# Designing a minibinder against a TetR family transcriptional regulator

Target, a TetR family transcriptional regulator from Pseudomonadota: MARPRSEEKRAALLDAAIQVIAERGLSATPTSAISAVAGVAEGSLFTYFKTKDELVNALYLGLKAEMAEVLMTNFPHKAEVRRQFQYVWDNYVAWGVANQQKKRVMDQLTYSAQITPESREAGAAPFVEILQILQQNVDDKILRNYPVAFIAASMNSLAEMTMDFILQDPKGAARYRKSGFEVWWNGVANM

Starting minibinder: MASFFFSRLELEEVAKRLFKQYKKEIKELVKAGNRKEAERALRSYENFGLQDPGFYEELAEIVRD

A model of the two together, with the target as the first chain:
Amino acid sequence: MARPRSEEKRAALLDAAIQVIAERGLSATPTSAISAVAGVAEGSLFTYFKTKDELVNALYLGLKAEMAEVLMTNFPHKAEVRRQFQYVWDNYVAWGVANQQKKRVMDQLTYSAQITPESREAGAAPFVEILQILQQNVDDKILRNYPVAFIAASMNSLAEMTMDFILQDPKGAARYRKSGFEVWWNGVANM
Amino acid sequence: MASFFFSRLELEEVAKRLFKQYKKEIKELVKAGNRKEAERALRSYENFGLQDPGFYEELAEIVRD
């Protein structure tokens, strides 16, 4: 099915924003550079996004939604918790290695003052099931009694370190993916 | 230094959302006389981390009521 012309131009603007922000950085990216790469007049850009902040928040949400699809498509809801988190880990690490341009953009957006609290809450919403699984398994003593937010954040930090190792040494990719997950899992799981 | 999957800032926003969810759950459990389950829910809320101390005290008072 063909997408409406307005949605095609909006998507082209967001794709162009990824390219320009990845190259120049968020603060050094004017809307005119985005419209030029998208092949859209700058005045037309403002019909889709009234301000740069509005575009940046939409980009943030679009990237978070893409990540949610990557992690949660075919998520093994009935599997043991270790296998559920192995699934999440493998998909996140693979995505990060394969999508470095998008990852560089998202890294800049994550701590930007331009991202509103409303956007941060909306961006986190698709991942709440993962956090609820962690919470339940801490409550059931399958996972150690560590703060759930810290358990989640530690997985993220180790996955990003693992991506870095894979990018620098692609021949070791399978071993880094497996070892990184094992470091995390053995650190948070009860015996 | 960036954190894409779950940043601390995003986890803080989740913690605020959890307050609302736990408040509703705890009120219902106390009203139903399920005080042991209300206490369990309060501990679960505490175990998430990153919560506002004032929010925790509000829930704790509901459990004690």

All structures and outcomes here were computed by a predictive model, and none was measured in the laboratory.

Step 1. Against the starting design, the A2H and F48I variant lost heavily on predicted affinity. The binder's Ala2 had rested on target Asp107, while Phe48, in its second helix, had covered target Leu131, Val148 and Ala149. The variant could not be placed reliably on the target, so its contacts were unknown and neither swap could be singled out.

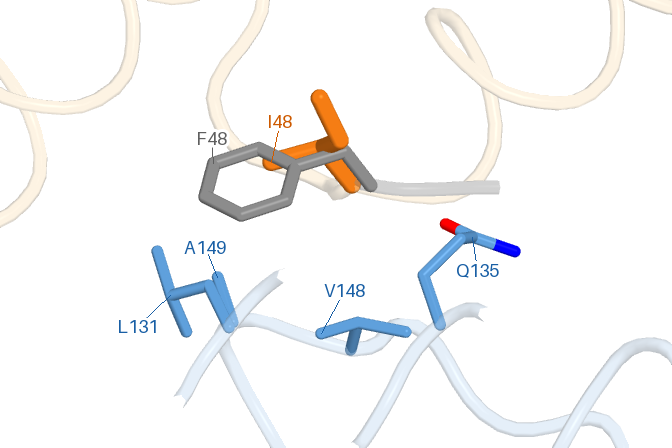
F48I near target Leu131, Val148 and Ala149, with the old side chain gray, the new one orange and target residues blue. Here and below, any dashes link polar atoms that lie close in one sampled model; the discussion ignores those that don't recur across predictions.

Step 2. With E10D and E13L in the binder's first helix, recognition was predicted to continue essentially unaltered. Glu10 had made a hydrogen bond to target Tyr60 and a salt bridge to Lys64; the shorter aspartate kept only the bridge and added contact with Ala124. Leu13 lay against target Arg120 and Ala124, where Glu13 had met Pro117 and Glu121. These exchanges may have balanced out, and the starting design remained the current lead.

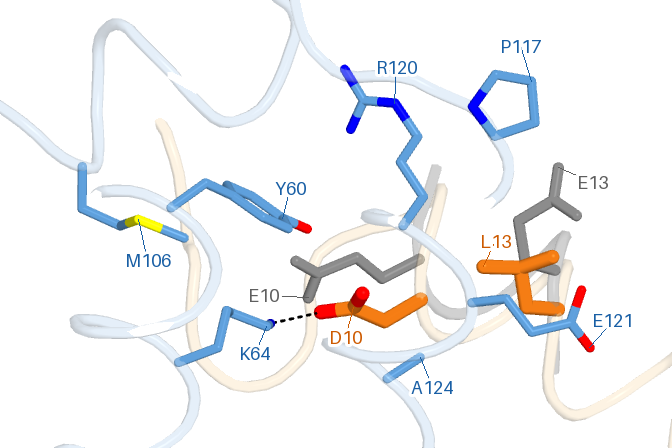
E10D and E13L with target Tyr60, Lys64, Arg120 and Ala124.

Step 3. In the predictions, R17H appeared to be neutral. The binder's Arg17 had only grazed target Glu121, Ala125 and Val128. Histidine settled against them and hydrogen-bonded to the Glu121 backbone, but the binder's N-terminal loop lost backbone bonds to target Lys64 and Glu160. A closer local fit brought no net benefit, and the swap was set aside.

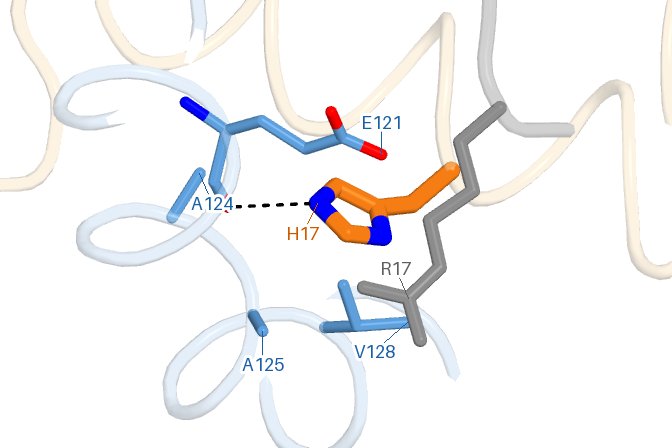
R17H beside target Glu121, Ala125 and Val128.

Step 4. For the F4L and F48L variant, predicted affinity fell steeply relative to the current lead. In the binder's N-terminal loop, Leu4 kept the old ring's contacts with target Tyr92, Trp95 and Met106 but lost Leu63 and Met67. Leu48 still touched target Val148, yet its side chain no longer reached Leu131 or Ala149. Leucine preserved hydrophobicity but covered different ground, and either swap could have caused the decline.

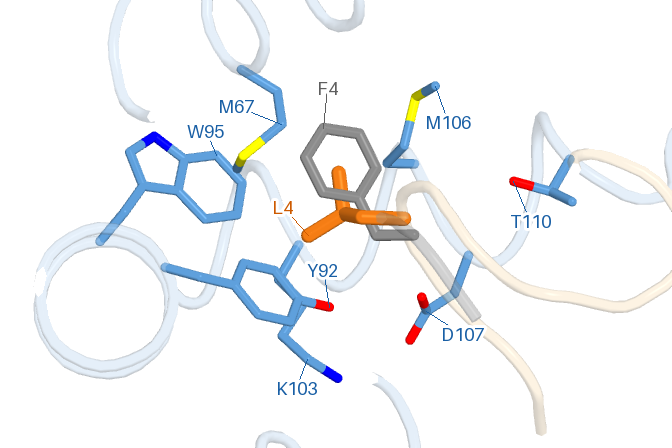
F4L among target Met67, Tyr92, Trp95 and Met106.

Step 5. Against the current lead, the L11I and E13D variant lost by a wide margin on computed affinity. The binder's Leu11 had spanned target Leu131, Ala149 and Ala153, whereas isoleucine reached only the alanines. Asp13 touched target Arg120 in place of Pro117 and Glu121. Losing Leu131 was a plausible cause, although both new residues also favor helices less than those they replaced.

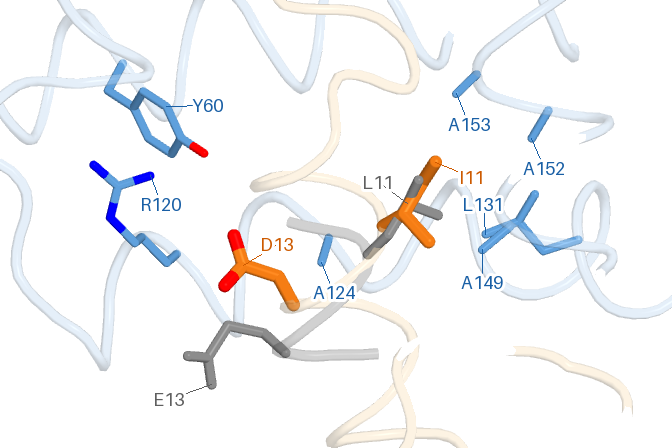
L11I and E13D with target Arg120, Leu131, Ala149 and Ala153.

Step 6. When E10P and R17Q were made, recognition was predicted to deteriorate sharply. The binder's Glu10 had engaged target Tyr60 and Lys64, while Arg17 had made little contact. No dependable bound arrangement emerged. Proline lacks a backbone amide hydrogen and cannot form a salt bridge, making it the likelier culprit, but the swaps were not separated.

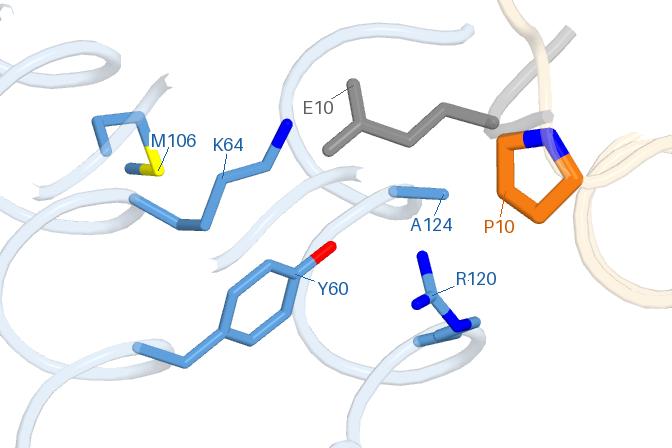
E10P near target Tyr60 and Lys64.

Step 7. Together, F4G and E10T appeared to boost predicted binding. Glycine gave up the packing of the binder's Phe4, only brushing target Lys64 and Thr110, and neighboring Ser3 gained a hydrogen bond to target Asp107. Thr10 replaced the salt bridge to Lys64 with a hydrogen bond and leaned on target Ala124 and Phe127. A more flexible loop or threonine's mix of polar and nonpolar contacts may have helped. The pair became the current lead, showing that a well-packed ring could be dispensable.

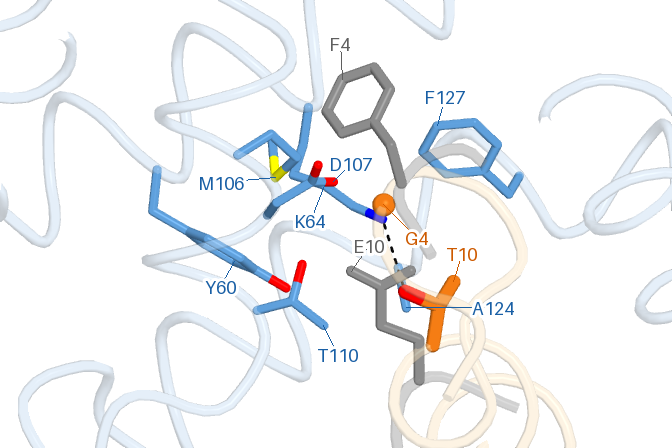
F4G and E10T with target Lys64, Thr110, Ala124 and Phe127.

Step 8. For the V14L and L18H variant, computed affinity fell below that of the current lead. The binder's Leu14 added target Ala124 and Phe127 to valine's contacts with Val128 and Leu131. His18 left target Gln132 to hydrogen-bond with Gln135, while the binder's Tyr22 lost its own bond to that residue. Crowding at position 14 or polarity at position 18 might have been responsible, but the contacts did not settle the matter.

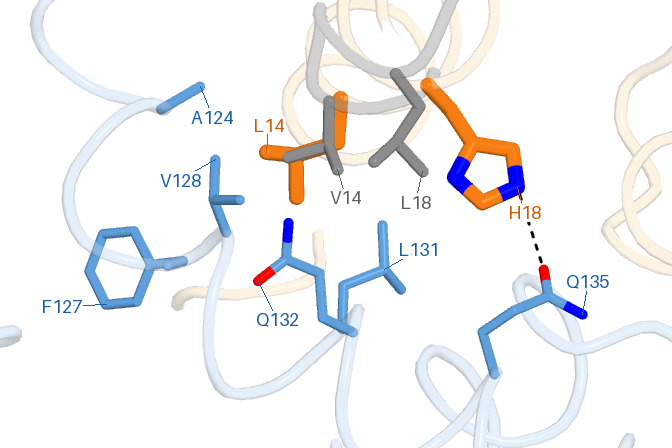
V14L and L18H with target Phe127, Val128, Leu131, Gln132 and Gln135.

Step 9. Against the current lead, the L9E variant won on predicted affinity. Leu9, early in the binder's first helix, had rested only on target Tyr111. Glutamate kept that contact, reached Thr110, hydrogen-bonded to Tyr60 and formed salt bridges with Lys64 and Arg120. A carboxylate evidently suited this basic, polar patch better than a hydrocarbon did, and the swap was carried forward.

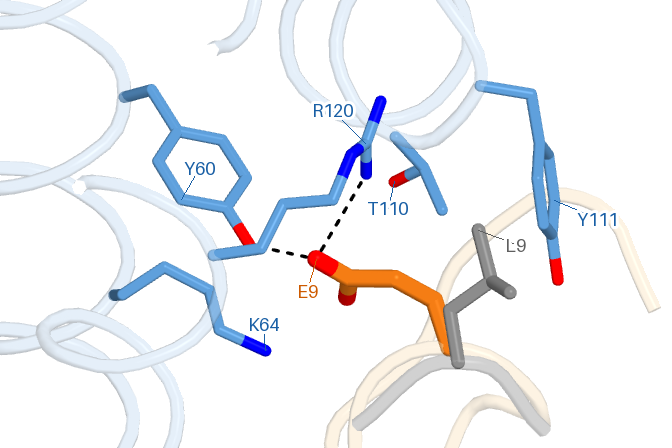
L9E among target Tyr60, Lys64, Tyr111 and Arg120.

Step 10. With R8L and Q21L, recognition was expected to stay much the same. The binder's Arg8 had only skimmed target Tyr111, and Leu8 found no lasting partner. Leu21 gave up glutamine's hydrogen bond to target Gln132 and made just glancing contact there and at Val128. Both positions seemed peripheral, and neither swap was kept.

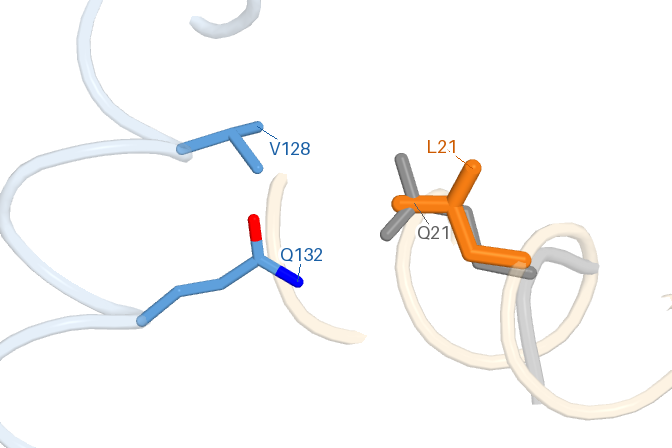
Q21L near target Val128 and Gln132.

Step 11. By the computation, S3G appeared to be neutral. The binder's Ser3 had hydrogen-bonded to target Asp107 and, through a backbone interaction, to Asn156. Glycine retained only a backbone bond to Asp107. The serine hydroxyl therefore seemed to add little, and the current lead stood.

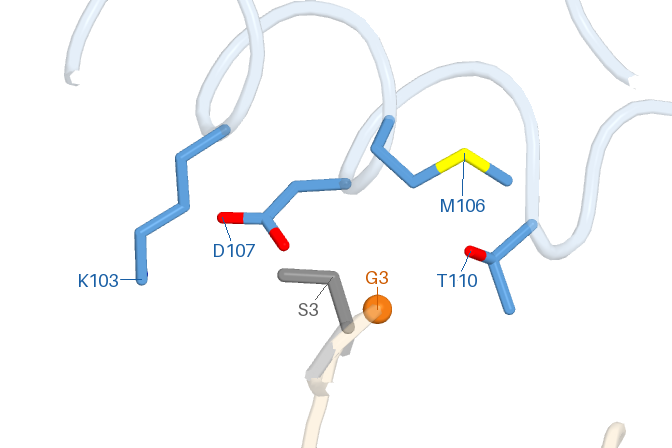
S3G beside target Asp107 and Thr110.

Step 12. For the F5E and S7A variant, predicted affinity dropped sharply. The binder's Phe5 had filled a pocket formed by target Met67, Val70, Leu71, Tyr92, Trp95 and Phe127, while Ser7 had hardly engaged the target. The variant yielded no trustworthy complex. Burying a charge among nonpolar side chains is costly, which pointed to F5E, although Ser7 might also have stabilized the start of the binder's helix.

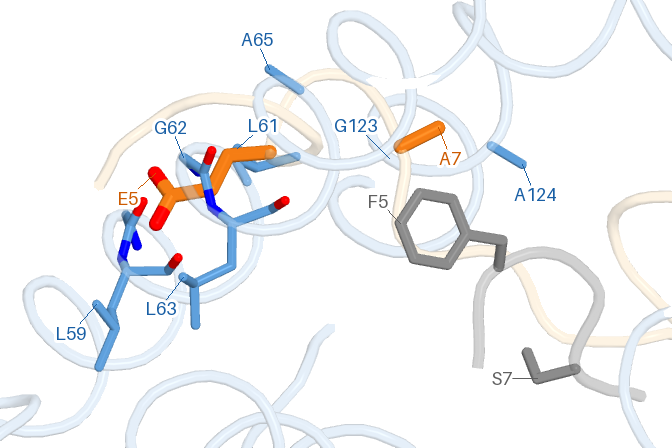
F5E and S7A laid onto the earlier design's pose, with target Leu59, Leu63 and Ala124 among the residues drawn.

Step 13. Against the current lead, the E9K and F48S variant lost heavily on modelled affinity. The binder's Lys9 still touched target Thr110 and Tyr111 but forfeited the polar links to Tyr60, Lys64 and Arg120. Ser48 kept the backbone-to-backbone bonds with target Val148 and Ala149 while losing all the ring's packing. Charge repulsion and an uncovered hydrophobic patch could each have contributed.

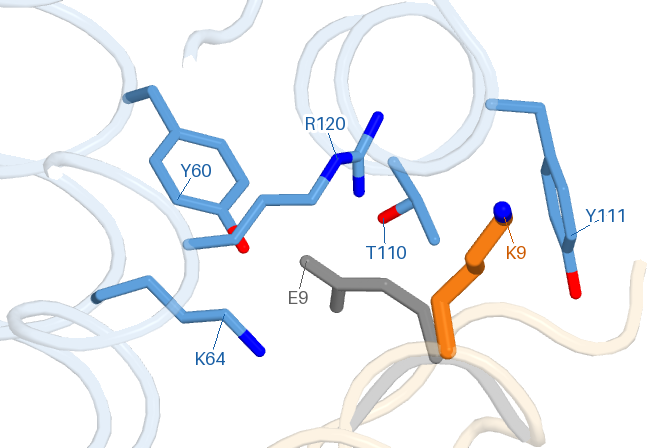
E9K among target Tyr60, Lys64, Tyr111 and Arg120.

Step 14. When R17H and L18F were combined, recognition was predicted to improve. The binder's His17 kept arginine's contacts with target Ala125 and Val128 and added a hydrogen bond to the Glu121 backbone. Phe18 extended beyond leucine's contact with target Gln132 onto Val128 and Leu131. Because R17H alone had been neutral, albeit in the starting design, the broader ring at position 18 was the likelier source of the gain. Both swaps entered the current lead.

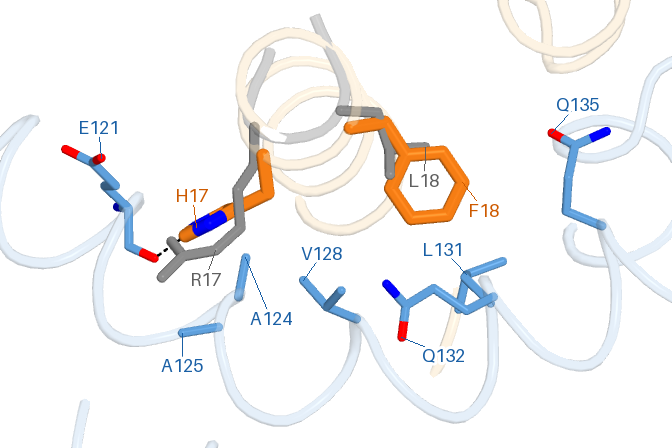
R17H and L18F with target Glu121, Val128, Leu131 and Gln132.

Step 15. In the predictions, E9D appeared to make little difference. The binder's Asp9 held the hydrogen bond to target Tyr60 and the salt bridge to Arg120, but lost Lys64, Thr110 and Tyr111. Charge thus seemed to matter more than reach at this position. Glutamate was retained.

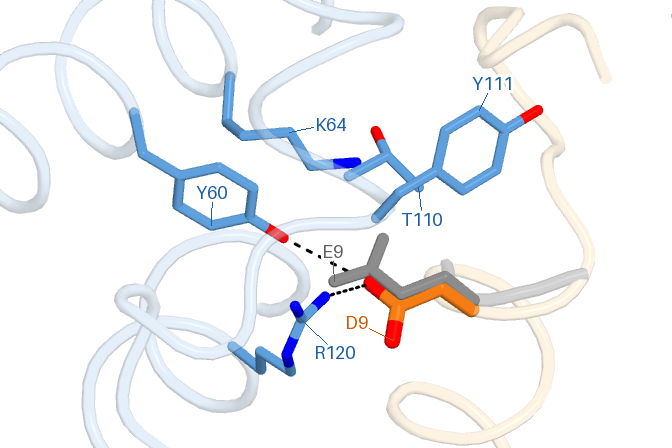
E9D among target Tyr60, Lys64 and Arg120.

Step 16. For the A2S variant, expected affinity stayed level with the current lead. The binder's Ala2 had made only faint contact with target Thr110 and Tyr111. Serine gained a backbone hydrogen bond to Tyr111 and a hydrogen bond to Asn156. Near a chain end, such bonds may merely replace those made with water, and the swap was not adopted.

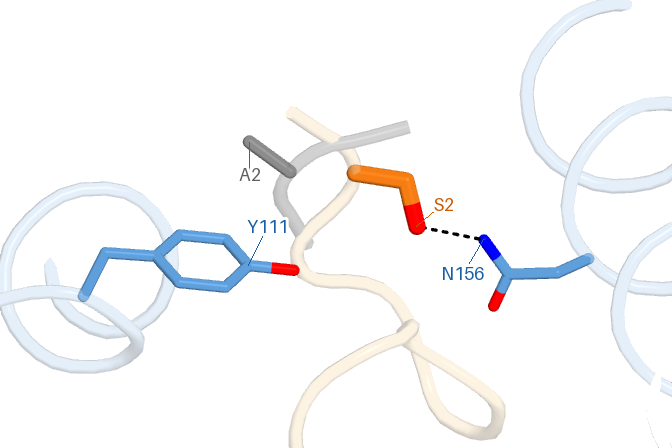
A2S beside target Tyr111 and Asn156.

Step 17. Against the current lead, the A2E variant tied on predicted affinity. Unlike alanine, the binder's Glu2 formed a backbone bond to target Tyr111 and hydrogen-bonded to Asn156 and Ser157. As with serine, the added polar contacts brought no evident return, so alanine stayed.

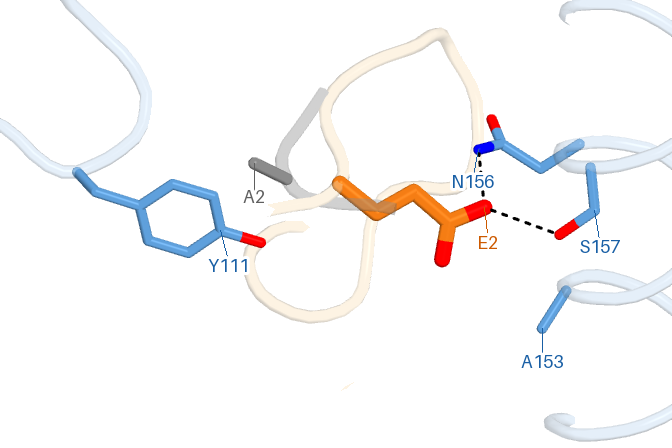
A2E with target Tyr111, Asn156 and Ser157.

The best design was the one reached in step 14, carrying F4G, L9E, E10T, R17H and L18F. Its interface was modelled with confidence, and its predicted binding far exceeded that of the starting design.

Final minibinder: MASGFFSRETLEEVAKHFFKQYKKEIKELVKAGNRKEAERALRSYENFGLQDPGFYEELAEIVRD

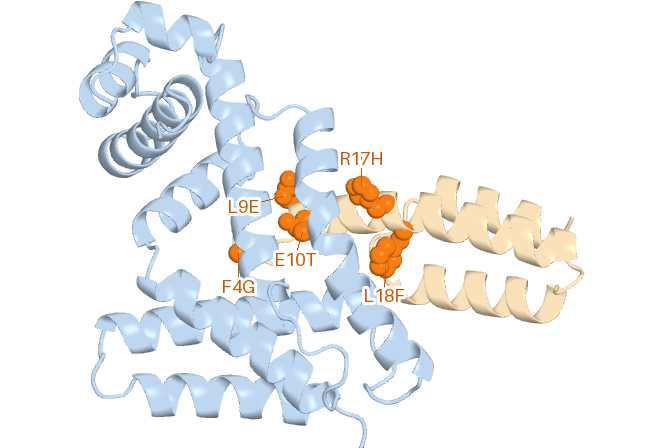
The final complex, with the target pale blue, the binder pale orange and side chains that differ from the start shown as orange spheres.

The predictions favored a binder that combined hydrophobic anchors with a well-placed acid. In its N-terminal loop, Phe5 filled the pocket around target Met67, Tyr92 and Trp95, while Phe6, which was never varied, packed against target Leu71, Ile130 and Met155. A large ring was unnecessary at position 4, where glycine served well alongside Thr10. The clearest single preference was at binder position 9, where glutamate or aspartate complemented target Tyr60 and Arg120.

Around target Leu131, the predictions favored nonpolar cover from binder Leu11, Val14, Phe18 and Phe48, with the last also joined by backbone bonds to target Val148 and Ala149. Every variant that replaced Phe48 fared far worse, though each carried a second swap. With the same caveat, the predictions argued against an acid at binder position 5, a base at 9, proline at 10, isoleucine at 11, and Leu14 combined with His18. Extra hydrogen bonds at positions 2 and 17 offered no predicted gain on their own.